The target is a DUF7660 family protein from Paenibacillus, or possibly one domain of it.

Target sequence: MFHINPHDIKSKEDLIKFLFELRKDYHATKDDDYEWANISLEHFLESMEAWLTDSSTVPEKPDWSTFAAILLAGRDYE

Starting nanobody, numbered sequentially along the chain like the target: DVQLQESGGGLVQAGGSLRLSCAASGSISDFLIMGWWRQAPGKEREFVARIRSKGSTRLADSVKGRFTISIDSAENTLALQMNRLKPEDTAVYYCFALDLGQYWGQGTQVTVSS

Here is the predicted structure of the unmutated complex.
Amino acid sequence: MFHINPHDIKSKEDLIKFLFELRKDYHATKDDDYEWANISLEHFLESMEAWLTDSSTVPEKPDWSTFAAILLAGRDYE
Amino acid sequence: DVQLQESGGGLVQAGGSLRLSCAASGSISDFLIMGWWRQAPGKEREFVARIRSKGSTRLADSVKGRFTISIDSAENTLALQMNRLKPEDTAVYYCFALDLGQYWGQGTQVTVSS
Repeated sequence: MFHINPHDIKSKEDLIKFLFELRKDYHATKDDDYEWANISLEHFLESMEAWLTDSSTVPEKPDWSTFAAILLAGRDYE
Repeated sequence: DVQLQESGGGLVQAGGSLRLSCAASGSISDFLIMGWWRQAPGKEREFVARIRSKGSTRLADSVKGRFTISIDSAENTLALQMNRLKPEDTAVYYCFALDLGQYWGQGTQVTVSS
């Protein structure tokens, strides 16, 4: 998953491919819980909300790359 | 934009220790992940360690028990303590941060002689 830079997600097609890779990463992580900070849907959504609240760098007007970064926050933000 | 600068690399004998540091221009407490990757000559860049903002860590199996990753919030730095170094640890070590994008340092050389 670390081979995909959110800044490279510049189109709808890029986000579709990103979501596919993220789903693959999640499936592999079921055998290794430590890769994803947030496994349950509730924790995933809570972490997206918390990062958007805490972050000083997320722009008011999102683009495709912003959505990719928010998805990674759901995965990784504690 | 985030800028990352590594320091602490060098030459060390097998069994020795080194401590790498990475200074960040932004507040490191705001990142999703910070970490270390390494690249040996002729090989692809490989994962070494990462730490999340609340302190949870993961290390590659090849370095577990020997390396420790940490954040010093007061100094705004990421660190990698490398103990019991082996010649196989010889590589350029890159600092990494994840926020809105991926940010990489320029790398610091670690050479472990036998």

All structures here are predicted, and every verdict on binding comes from scoring those models, not from measurement.

The first step pairs Ile33Met in the nanobody's CDR1 with Leu100Phe in CDR3. Ile33 rests against the target's Phe2 and Asp76, while Leu100 lies along target residues Thr57, Val58 and Pro59 and hydrogen-bonds to His7 through its backbone. The pair is predicted to be damaging. The variant cannot be placed reliably on the target, so neither substitution can be singled out, and the starting design stays.

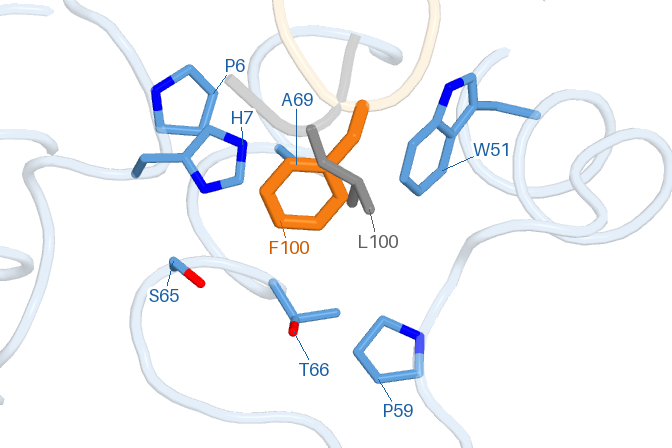
Leu100Phe near the target's His7, Trp51 and Pro59, with the old side chain gray, the new one orange and target residues blue. Each close-up shows one of several predicted models, with close polar atoms joined by dashes; the description keeps to bonds found in a majority of the models.

Leu32Ile alters a CDR1 residue that sits on the target's Trp51, Leu72, Ala73 and Tyr77. Predicted affinity increases sharply, and this becomes the best design so far. Ile32 keeps Trp51, Leu72 and Ala73 and touches Asp76 in place of Tyr77. Branching closer to the backbone may fit this largely hydrophobic, helical surface more snugly. Other contacts shift too: the binder's Asp30 approaches the target's Asp54, and framework Trp37 moves from the target's Phe2 to Met1.

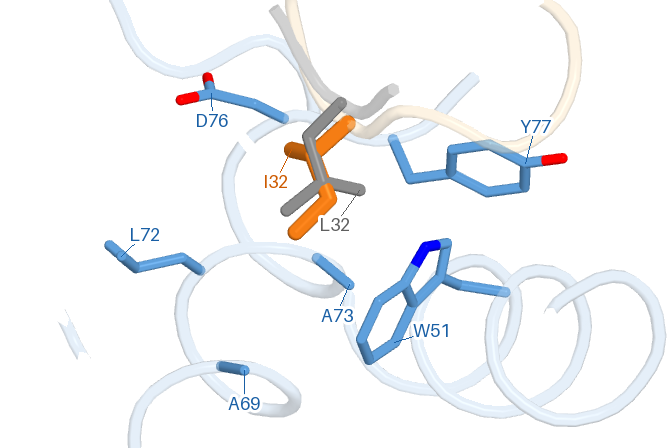
Leu32Ile with the target's Trp51, Leu72, Ala73, Asp76 and Tyr77.

In CDR2, Lys54Asn replaces a lysine that lies against the target's C-terminal Glu78 and hydrogen-bonds to it. The variant ranks lower and is set aside. Asn54 still bonds to Glu78, but the binder's Ser56 no longer does. Removing a positive charge beside so acidic a chain end probably adds to the cost.

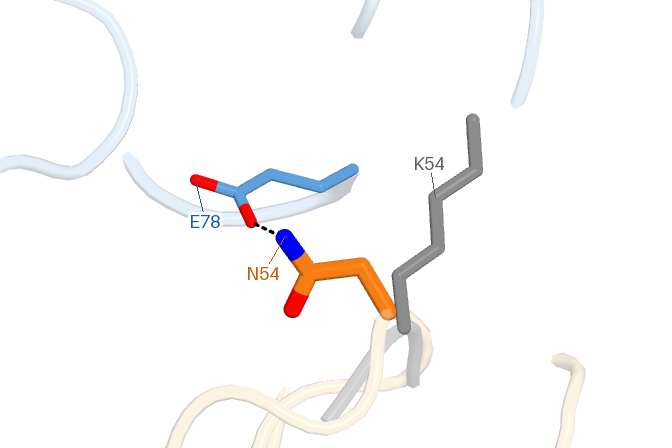
Lys54Asn beside the target's Glu78.

Next comes Gln102Tyr in CDR3, where the glutamine touches the target's Asn5 and makes a backbone hydrogen bond to it. The result is a predicted gain, and Tyr102 joins Ile32 in the best design so far. The tyrosine keeps that bond, adds one to the backbone of the target's Phe2, and spreads over His3, Ile4 and Asn5. A broad ring with a polar tip seems well suited to this N-terminal loop.

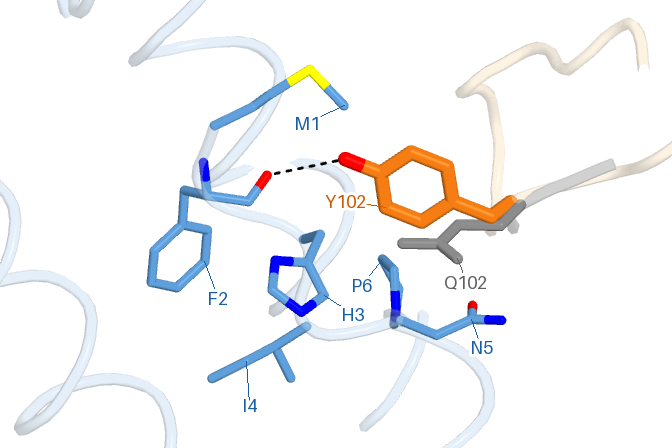
Gln102Tyr and target residues Met1 through Pro6.

Phe31Asp changes a CDR1 residue that only grazes the target's Tyr77. The predicted loss is large, and the substitution is dropped. No dependable binding mode emerges, which so light a contact hardly explains. A new negative charge near the target's Glu78 may be unwelcome, or the loop may need a nonpolar residue here to hold its shape.

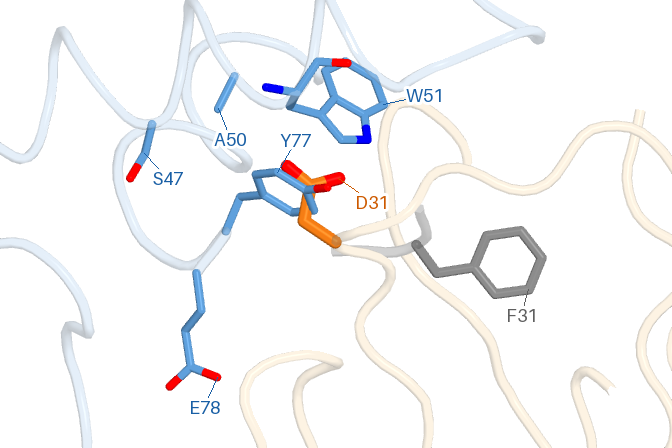
Phe31Asp, with the variant laid onto the earlier design's pose, near the target's Trp51, Tyr77 and Glu78.

Ser53Lys lengthens a CDR2 side chain that just brushes the target's Tyr77 and Glu78. It is predicted to be tolerated, with no clear gain, so Ser53 stays. The lysine forms a salt bridge with the target's Asp54, hydrogen-bonds to Tyr77 and lies against Glu78. Perhaps the cost of ordering and desolvating a flexible, charged side chain cancels what these contacts offer.

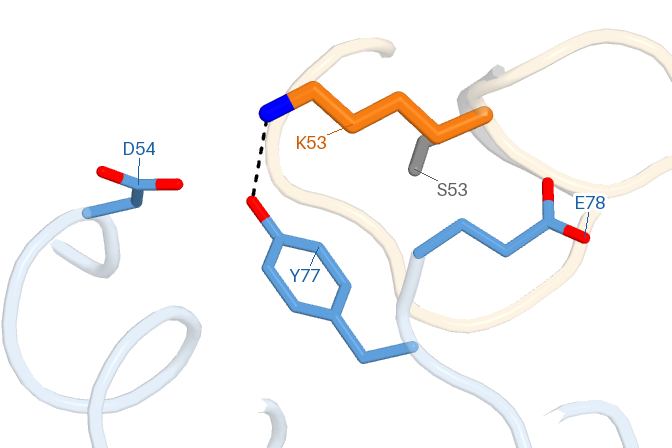
Ser53Lys with the target's Asp54, Tyr77 and Glu78.

The following step combines Arg58Pro and Tyr102Ser. In CDR2, Arg58 forms a salt bridge with the target's Glu35, while Tyr102 covers the target's N-terminal loop. This variant is far inferior by the score and is discarded. Pro58 makes no lasting contact, and Ser102 holds on to the target's Ile4 and Asn5 but gives up Phe2 and His3. The lost charge pair, the lost ring or proline's constraint on the backbone could each be responsible.

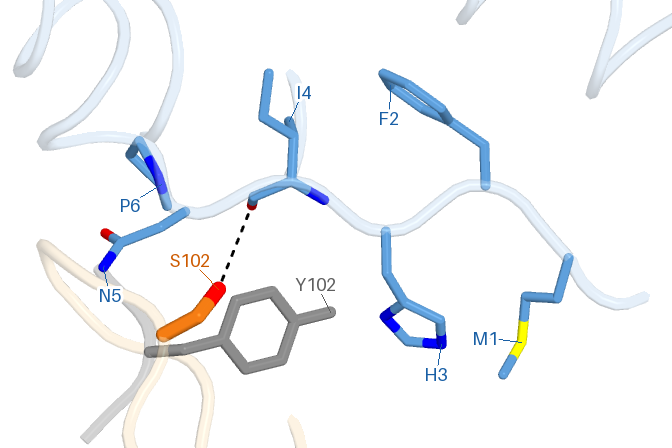
Tyr102Ser and target residues Met1 through Pro6.

Tyr103His swaps one ring for another at a CDR3 position that leans on the target's His7 and hydrogen-bonds to it. Predicted affinity decreases, so the tyrosine is kept. His103 has no persistent partner on the target, and the hydrogen bond from the binder's Asp99 to the target's Thr57 also disappears, suggesting a disturbance that spreads along the loop.

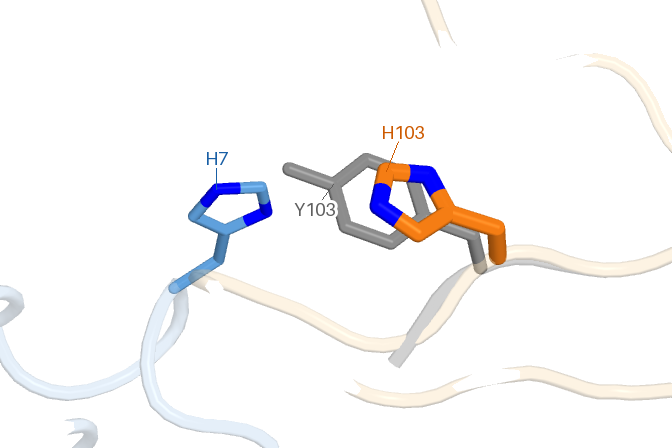
Tyr103His beside the target's His7.

Leu100Phe now returns on its own, replacing the leucine that lies on the target's Thr57, Val58 and Pro59. It ranks much lower and is not kept. The ring leaves Thr57 and reaches the target's His7, Ser65, Thr66 and Ala69, but the binder's Leu98 and Tyr103 lose their packing on the target's Pro6 and His7, respectively. The extra bulk probably displaces its CDR3 neighbors, and it may also have contributed to the result of the first step.

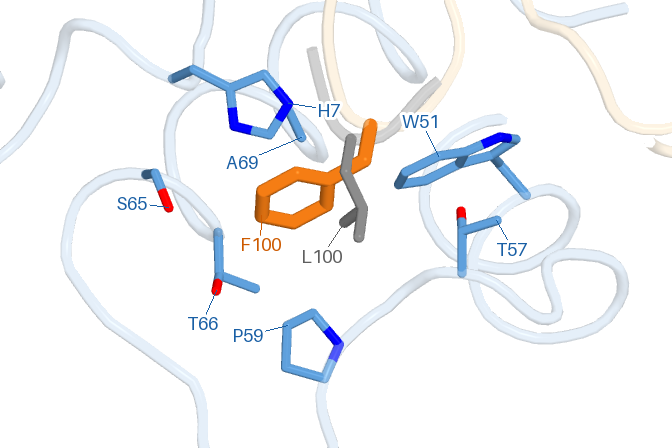
Leu100Phe among the target's His7, Pro59, Ser65, Thr66 and Ala69.

Tyr102Pro changes the residue that covers the target's His3 to Asn5 and hydrogen-bonds to Phe2 and Asn5. This is predicted to be severely damaging, and Tyr102 remains. The modelling yields no trustworthy complex. Proline lacks both the aromatic surface and a backbone NH, so it may undo the main-chain pairing with Asn5 that glutamine, tyrosine and serine all maintain.

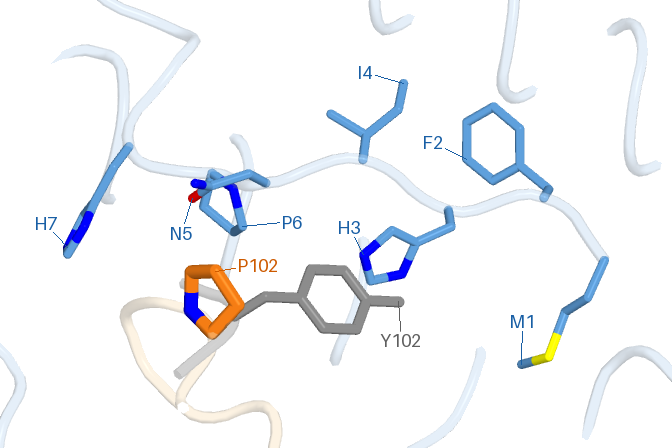
Tyr102Pro and target residues Met1 through His7.

Tyr103Ala removes the ring and hydroxyl that engage the target's His7. The score is essentially unchanged, and the best design so far keeps its tyrosine. Ala103 makes no stable contact with the target, which suggests that this interaction with His7 is dispensable. Its loss alone therefore cannot explain why histidine ranks lower at this position.

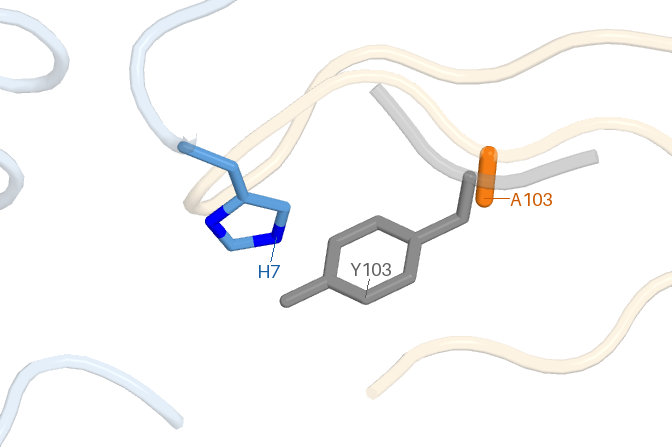
Tyr103Ala beside the target's His7.

Arg52Ser shortens a well-connected CDR2 residue. The arginine forms a salt bridge with the target's Asp76, hydrogen-bonds to the backbone of Tyr34 and Glu35, and lies against Ala37 and Glu78, though close to the positive Arg75. The variant is inferior by the score, and Arg52 stays. Serine only skims Glu78, and the binder's Ile32 slips off the target's Leu72. Reach and charge both appear useful for linking the target's Glu35 loop to its C-terminal end.

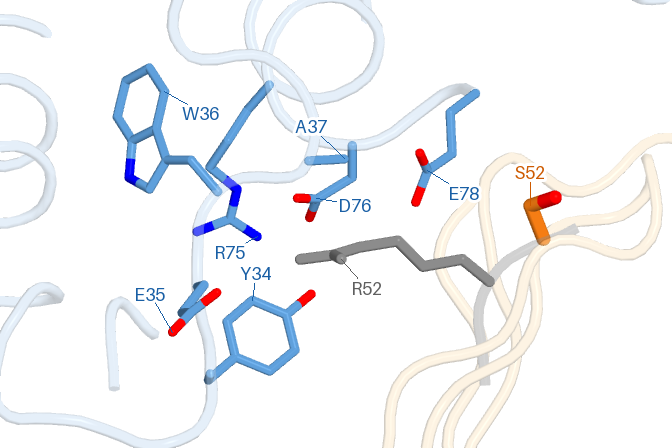
Arg52Ser with the target's Tyr34, Glu35, Ala37, Asp76 and Glu78.

Phe31Met and Arg58Lys are then made together. Phe31 has only its glancing contact with the target's Tyr77, and Arg58 its salt bridge with the target's Glu35. The combination is predicted to be advantageous, and both substitutions enter the best design so far. Met31 touches Tyr77 just as lightly, while Lys58 preserves the salt bridge and also packs against Glu35. That closer fit might help, but the contacts change little and the credit cannot be divided.

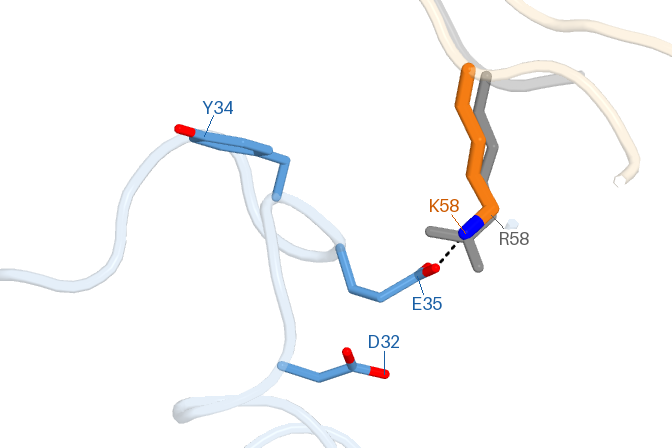
Arg58Lys near the target's Asp32, Tyr34 and Glu35.

Leu98Tyr and Asp99Thr alter adjacent CDR3 residues. Leu98 contacts the target's Pro6 and Leu72, and Asp99 hydrogen-bonds to the target's Thr57. Predicted affinity decreases steeply, and neither is carried forward. Tyr98 leaves Pro6 and makes hydrogen bonds to the target's Asp76 and Leu72 backbone, while Thr99 loses the bond to Thr57. The binder's Asp30 also loses its backbone bond to the target's Trp51. The new polar contacts apparently fail to make up for this rearrangement, whichever substitution drives it.

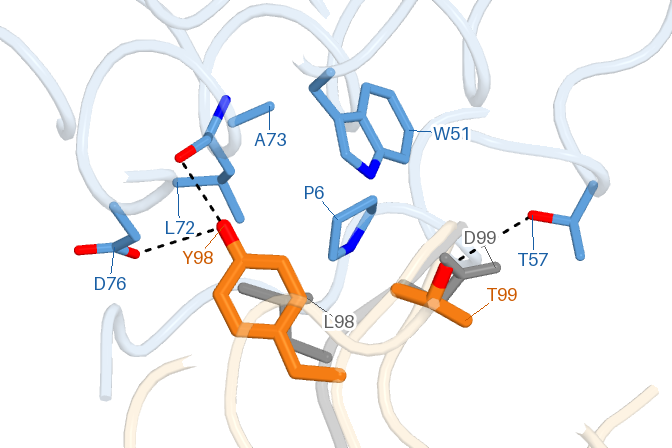
Leu98Tyr and Asp99Thr with the target's Pro6, Trp51, Thr57, Leu72 and Asp76.

Arg52Gly takes away the whole side chain that pairs with the target's Asp76 and bonds to the backbone of Glu35. The variant ranks lower and is left behind. Gly52 has no regular contact with the target, and new framework contacts from the binder's Phe47 to the target's Asp33 and Tyr34 evidently do not compensate. As with serine, the missing arginine interactions are the likely cause.

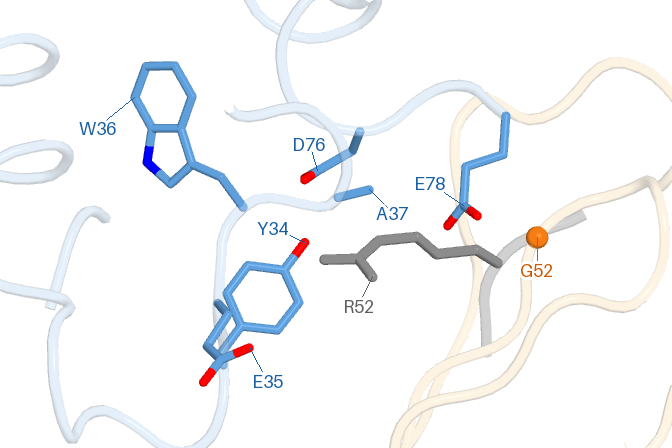
Arg52Gly with the target's Glu35, Ala37, Asp76 and Glu78.

Ile32Met is paired with Arg52Phe. Ile32 sits on the target's Trp51, Leu72, Ala73, Asp76 and Tyr77, and Arg52 again links the target's Glu35 and Asp76. A large predicted loss follows, so both are rejected. Met32 keeps its hydrophobic partners but loses Asp76, and Phe52 rests on the target's Ala37 and Asp76 without the salt bridge or hydrogen bond. This fits the other results at position 52, though methionine may share the blame.

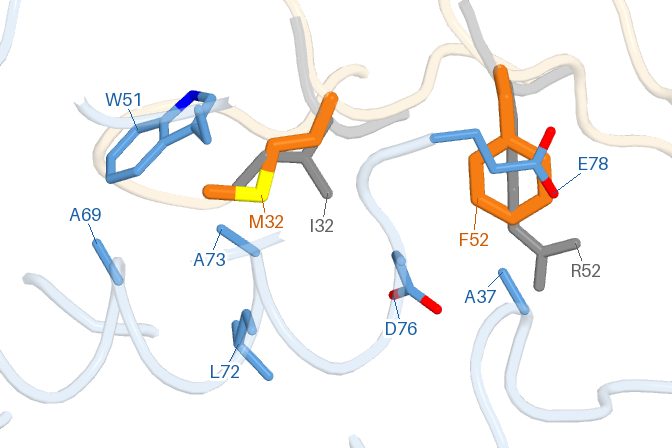
Ile32Met and Arg52Phe with the target's Ala37, Trp51, Leu72, Ala73 and Asp76.

The best design overall carries Phe31Met, Leu32Ile, Arg58Lys and Gln102Tyr. It ranks far above the starting nanobody, and its predicted interface is moderately confident.

Final sequence: DVQLQESGGGLVQAGGSLRLSCAASGSISDMIIMGWWRQAPGKEREFVARIRSKGSTKLADSVKGRFTISIDSAENTLALQMNRLKPEDTAVYYCFALDLGYYWGQGTQVTVSS

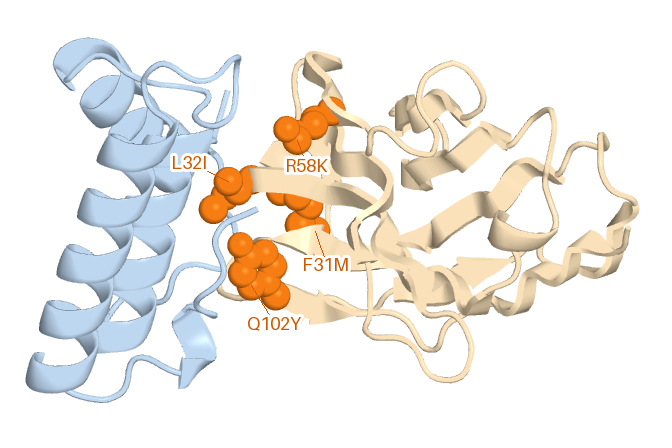
The whole final complex, with the target pale blue, the binder pale orange and the side chains that differ from the start as orange spheres.

Against this target, the predictions favor well-fitted hydrophobic side chains alongside positive charges facing the acidic loops. Binder position 32 does best with isoleucine on the target's Trp51, Leu72 and Ala73, and position 102 with tyrosine along the target's N-terminal loop, its backbone free to pair with Asn5. Leucine suits position 100 against the target's Thr57 to Pro59. Leu98 and Asp99, changed only together, are best left on the target's Pro6 and Leu72, and on Thr57, respectively. In CDR2, the models prefer Arg52 for the target's Asp76, Lys54 for Glu78, and a basic residue at 58 for Glu35.

The predictions argue against aspartate at binder position 31, phenylalanine at 100, proline at 102, and short or uncharged replacements for Arg52 and Lys54. Position 53 accepts lysine without benefit, and 103 accepts alanine but not histidine. Extra contacts are not enough in themselves, and a larger side chain seems to help only when its neighbors keep their hold on the target.